# Editing a minibinder against a stress-response A/B barrel protein

The target is the stress-response A/B barrel domain-containing protein from *Bacteroides reticulotermitis*.

Target sequence: MYRHIFNGVVKEGISEETIEARLDALQVLKTLPQAKSVTIGRNLQWYTPQEVLIVIADFKNKSDWEAFVTSAEHTALDEVASEVFDLEKSCGYQIEY

Starting binder sequence: GNMTPEEREAYMAEMRAEQEALIEEIERLREAGRFEELRELRTAFMREYARRIEGLSREDREAVARESLPFFVYLYRLLQAQ

Modelled complex:
């Protein structure tokens, strides 16, 4: 199994309304059949006080991950990502488990 | 980008009209309980979207994505409500 983790660090000055709208738009990724699961959430800041929207997606193989990240849904979210996320501070990781 | 402002506006207007026309058919299928056809319609729509953005400049793809994301969310929520 492979787990993809995206930490989208929200830019300073982004309104609560815009953060919530982006969190809602990210839910579209749950329609992608290539992922075994997709979890999307906002950092609760119980430990790290940072505004981060998090996407966690699981795949049985790398080719499913490639189909997920090249999908129309993911590509559309990527095209507008910098409107909300500070891409220099944001990161994506893939692990095997 | 690779579209003039007038071409971009026409492109966006065409997309809106297609999405609006689809809403009526989507609601008809939902009311009839035809959820498999709704999933097929979403798949076809996303395939056409991928075809449409192929070859567009980054600027034009960004504009198209911004215009289309609300409709993507509408489709997601509609199929989740079943």
């Amino acid at each position: 199994m492979y787990r993809h983790i995206f930490n989208g660090v929200v830019k300073e000055g982004i309104s609560e309304e815009t953060i919530e709208a982006r969190l809602d738009a990210l839910q579209v990724l749950k329609t992608l059949p290539q992922a075994k699961s997709v979890t999307i959430g906002r950092n609760l800041q119980w430990y790290t006080p940072q505004e981060v929207l998090i996407v966690i997606a699981d795949f049985k193989n790398k080719s499913d991950w490639e189909a997920f990240v090249t999908s129309a849904e993911h590509t559309a979210l990527d095209e507008v990502a910098s409107e909300v996320f500070d891409l220099e501070k944001s990161c994506g990781y893939q692990i095997e488990y | 980008g690779n579209m003039t402002p007038e071409e971009r506006e026409a492109y966006m207007a065409e997309m809106r009209a297609e999405q609006e026309a689809l809403i009526e058919e989507i609601e008809r299928l939902r009311e009839a309980g035809r959820f498999e056809e709704l999933r097929e319609l979403r798949t076809a729509f996303m395939r056409e979207y991928a075809r449409r953005i192929e070859g567009l400049s980054r600027e034009d793809r960004e504009a198209v994505a911004r215009e289309s994301l609300p409709f993507f969310v509408y489709l997601y929520r509609l199929l989740q409500a079943q």

Every structure and binding outcome here comes from prediction, not measurement.

## L69→F

Binder L69, in helix 3, rests against target L77. With phenylalanine in its place, the candidate ranks far worse than the starting sequence, which remains the working design. No reliable binding pose emerges. Both side chains are hydrophobic, so the likely problem is fitting a larger, rigid ring where leucine sits.

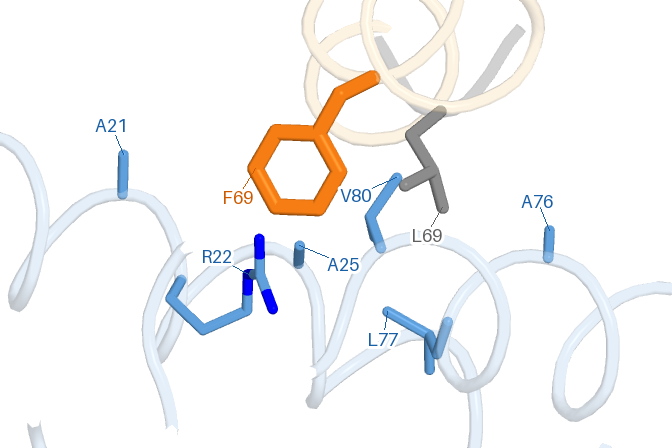
L69→F near target A25, A76, L77 and V80, with the old side chain gray, the new one orange and target residues blue. Only one of the repeated predictions is pictured each time, with dashes for its possible hydrogen bonds; the text goes by what most predictions agree on, which may be fewer bonds.

## Y76→R

Binder Y76, also in helix 3, lies across target Q27, V28, K30 and T31. Computed binding goes down with arginine, and the binder's placement becomes uncertain. Losing the ring probably costs packing, and a positive charge may be unwelcome beside target K30.

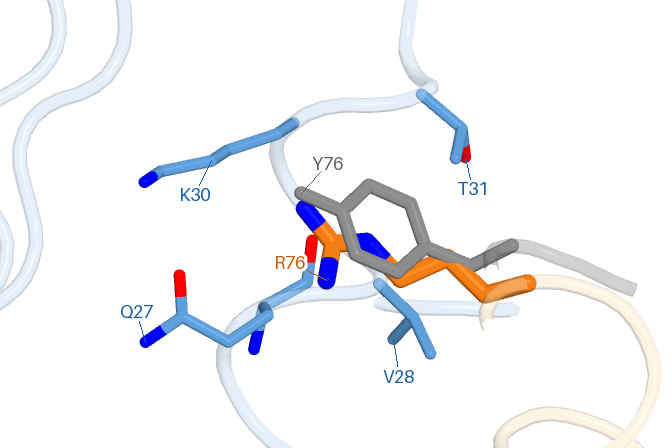
Y76→R with target Q27, V28, K30 and T31.

## R77→L

Next along the helix, binder R77 forms a salt bridge with target D24. Leucine here decreases predicted affinity. The complex is too uncertain to reveal new contacts, but leucine cannot pair with aspartate, which plausibly explains the loss.

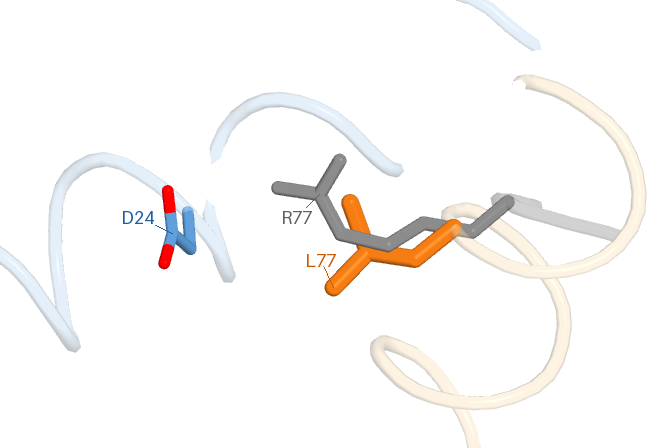
R77→L beside target D24.

## Y49→F

In helix 2, binder Y49 sits against target A72 and A76. Phenylalanine removes its hydroxyl group. Computed binding falls sharply, leaving no dependable pose. The hydroxyl appears to matter, although tyrosine's packing contacts do not explain why.

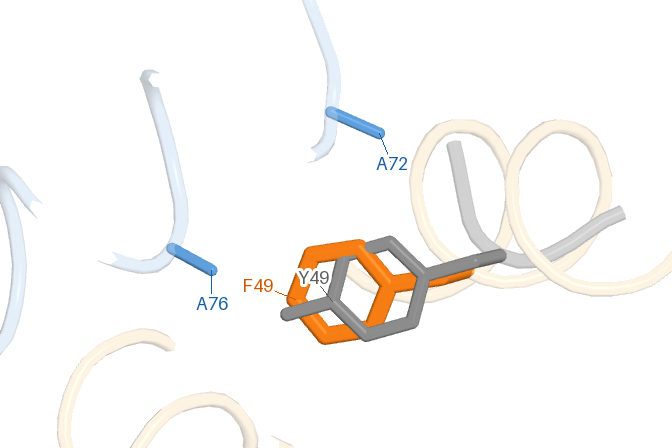
Y49→F with target A72 and A76.

## Y76→N

This edit puts a small polar residue where binder Y76 covers target Q27, V28, K30 and T31. The candidate ranks far worse and cannot be placed with confidence. Asparagine is probably too short to span the patch and too polar to suit its valine.

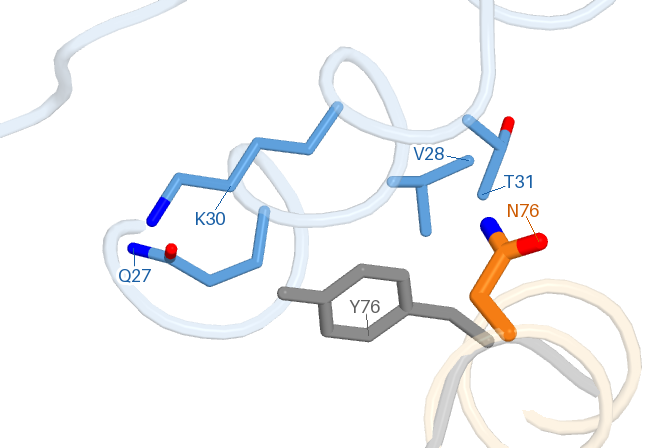
Y76→N laid onto the working design's pose, with target Q27, V28, K30 and T31.

## F72→S

Binder F72 reaches from helix 3 to target V28. Predicted affinity decreases when it becomes serine, and the bound arrangement is unclear. A small hydroxyl-bearing side chain likely cannot replace the ring's hydrophobic surface.

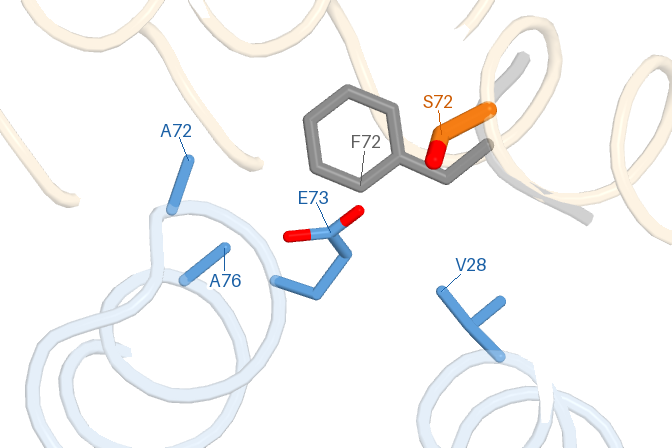
F72→S overlaid on the working design's pose, near target V28, A72, E73 and A76.

## Y76→I

Branched, nonpolar isoleucine replaces binder Y76 at the patch formed by target Q27, V28, K30 and T31. Computed binding goes down, again without a trustworthy pose. Charged, polar and aliphatic replacements all lose ground, suggesting that this patch prefers tyrosine's broad aromatic face.

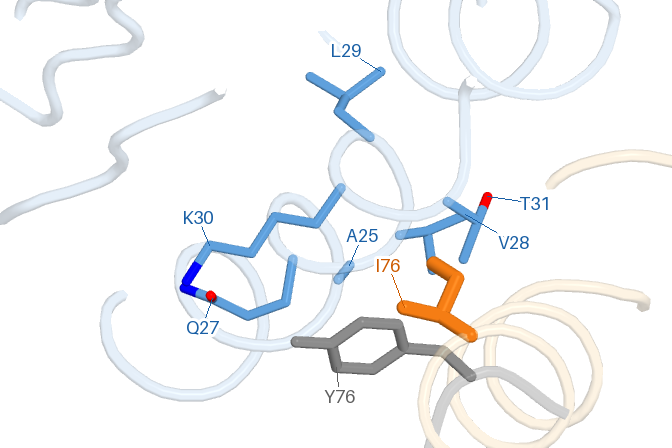
Y76→I laid onto the working design's pose, with target residues including Q27, V28, K30 and T31.

## R42→Q

Binder R42, in helix 2, leans on target T31. With glutamine the candidate ranks about the same, and the working design keeps arginine. Q42 only grazes T31, so neither the charge nor close packing at this position seems essential.

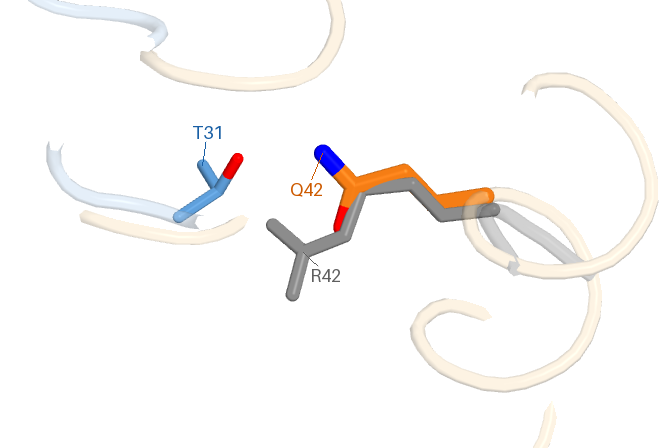
R42→Q beside target T31.

## R66→Y

From helix 3, binder R66 makes a salt bridge to target E83. Tyrosine brings a large decrease in predicted affinity, with no convincing pose. The lost charge pair is the likely cause, perhaps made worse because binder E62 also lies near E83 and may repel it.

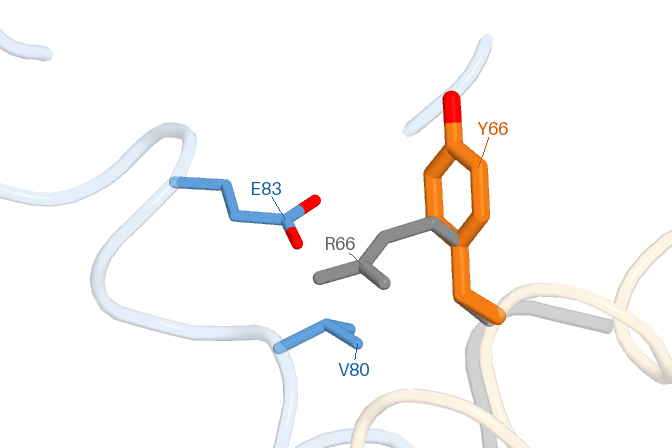
R66→Y overlaid on the working design's pose, with target V80 and E83.

## R61→M

Binder R61, in helix 3, both lies against target E79 and pairs with its charge. The methionine candidate ranks far worse, and its position on the target is unresolved. Methionine is long and flexible but neutral, which points to charge as arginine's important contribution.

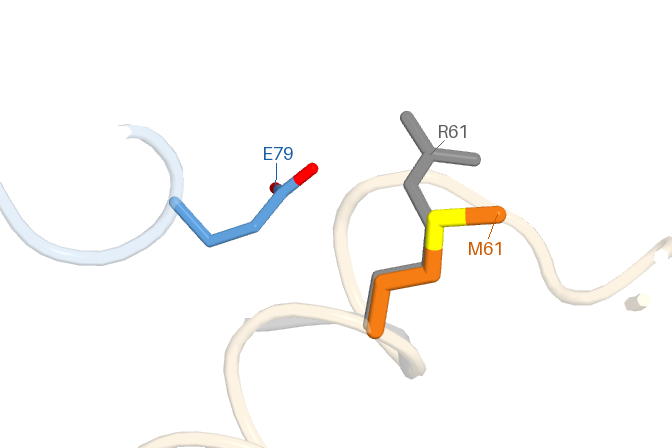
R61→M laid onto the working design's pose, beside target E79.

## M46→R

The working design is still the starting sequence, in which M46 of helix 2 touches target A72 and E73. Substituting arginine sends computed binding up sharply, and the edit is carried forward.

R46 retains both packing contacts while adding a salt bridge to target E73 and a hydrogen bond to target T31. Elsewhere, binder Y49 gains contact with target T75, and binder F72 with target E73. Arginine probably suits this site because its hydrocarbon stem does methionine's job while its charged tip engages the polar neighbors.

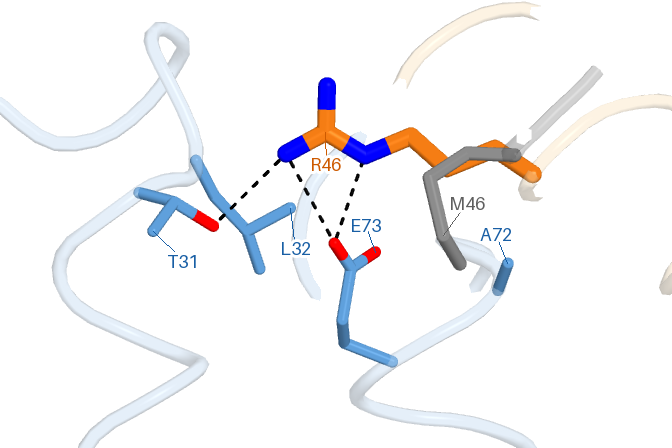
M46→R with target T31, L32, A72 and E73.

## E24→A

Binder E24 sits in helix 1 and has no consistent contact with the target. Against the new working design, the alanine candidate ranks far worse and lacks a reliable pose. Interface contacts do not explain this, though an effect on the binder's own fold is possible.

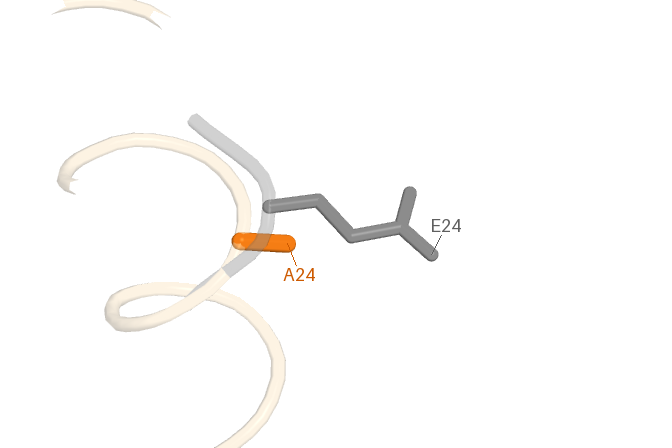
E24→A overlaid on the working design's pose, with no target residue close enough to draw.

## A50→L

Binder A50, a turn beyond R46 in helix 2, makes no lasting target contact. Predicted affinity increases with leucine, and this edit joins M46→R in the working design. L50 now touches target A72. The longer nonpolar side chain apparently bridges a gap that alanine cannot, extending the packing supplied by binder R46 and Y49.

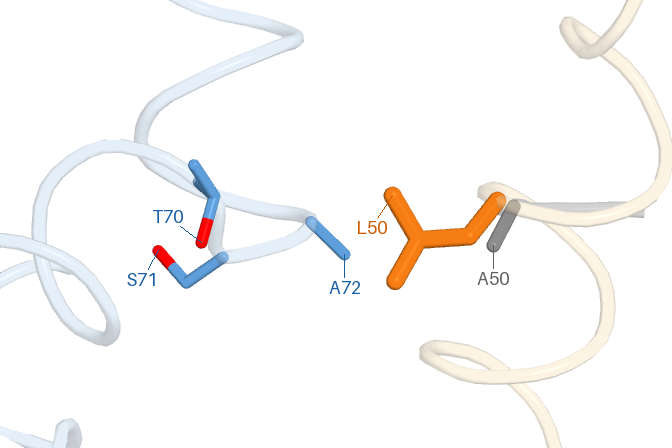
A50→L near target T70, S71 and A72.

## R42→Y

Tyrosine replaces binder R42, which still rests on target T31. Computed binding drops steeply, so arginine stays. Y42 keeps that packing and forms hydrogen bonds with target T31 and E73, but binder Y49 loses contact with target T75. Since glutamine is tolerated in the starting design, the bulky ring may be disturbing nearby packing. Extra hydrogen bonds do not guarantee a better interface.

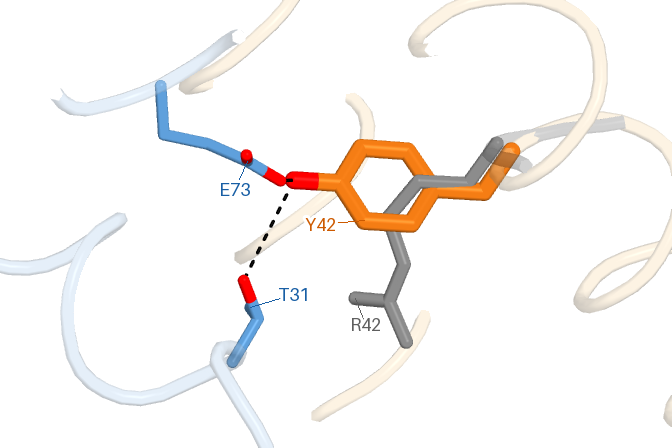
R42→Y with target T31 and E73.

## N2→P

Binder N2 lies in the N-terminal loop, with no regular partner on the target. The proline candidate ranks far worse. P2 finds no partner either, yet the pose shifts: binder R42, Y49 and V73 lose their contacts with target T31, T75 and V28, respectively. Those losses may account for the result, but how proline causes them is unclear.

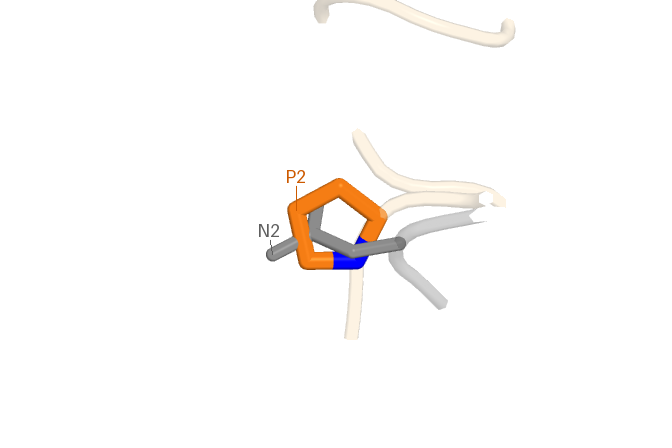
N2→P with the previous binder laid onto the new pose and no target residue near enough to show.

## G55→V

Binder G55 occupies the loop between helices 2 and 3 and has no persistent target contact. Predicted affinity decreases greatly with valine, and no clear pose remains. Glycine allows backbone angles that valine resists, so the edit may distort the turn that aligns the two binding helices.

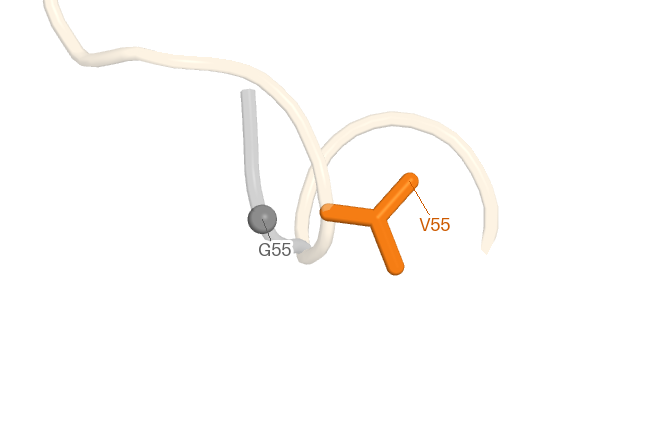
G55→V laid onto the working design's pose, with no target residue within drawing range.

## E20→D

Binder E20, in helix 1, does not consistently touch the target. Shortening it to aspartate leaves computed binding essentially unchanged, and the edit is not kept. D20 also lacks a steady partner, and preserving the charge outside the interface probably disturbs little.

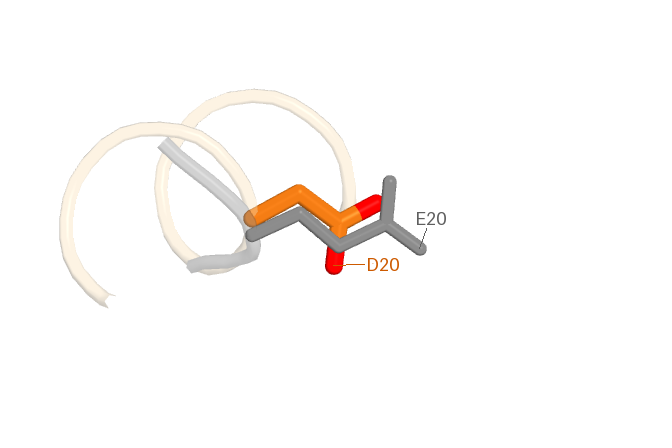
E20→D, with no target residue close enough to appear.

## The final design: M46→R + A50→L

The best design carries M46→R + A50→L. It ranks far better than the start, and its interface is predicted with confidence.

Final binder sequence: GNMTPEEREAYMAEMRAEQEALIEEIERLREAGRFEELRELRTAFRREYLRRIEGLSREDREAVARESLPFFVYLYRLLQAQ

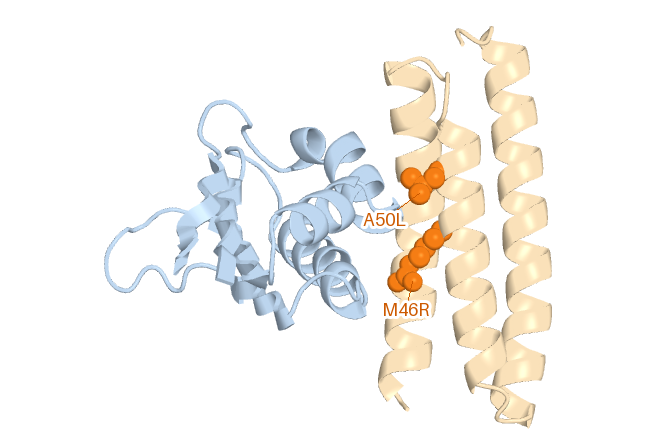
The final complex, with the target pale blue, the binder pale orange and the side chains changed by M46→R + A50→L as orange spheres.

## What this target wants from a binder

The predictions favor an interface built on binder helices 2 and 3, with positive side chains meeting the target's acidic residues. Binder R46, R61, R66 and R77 pair with target E73, E79, E83 and D24, respectively. Introducing arginine at 46 gives the largest predicted gain, while the neutral replacement tried at each of the other three lowers computed binding.

They also favor nonpolar packing of particular shapes. Leucine suits binder position 50, against target A72, and position 69, against target A25 and L77. Aromatic rings suit three binder sites: Y49 on target A72, T75 and A76; F72 on target A72 and E73; and Y76 on target Q27, V28 and T31. Binder A65 and V73 add packing, though no edit tests them.

On this evidence, avoid phenylalanine at binder positions 49 and 69, tyrosine at 42, and the loss of the rings at 72 and 76. Keep binder N2, E24 and G55 as well, since predicted affinity can depend heavily on residues with no steady contact with the target.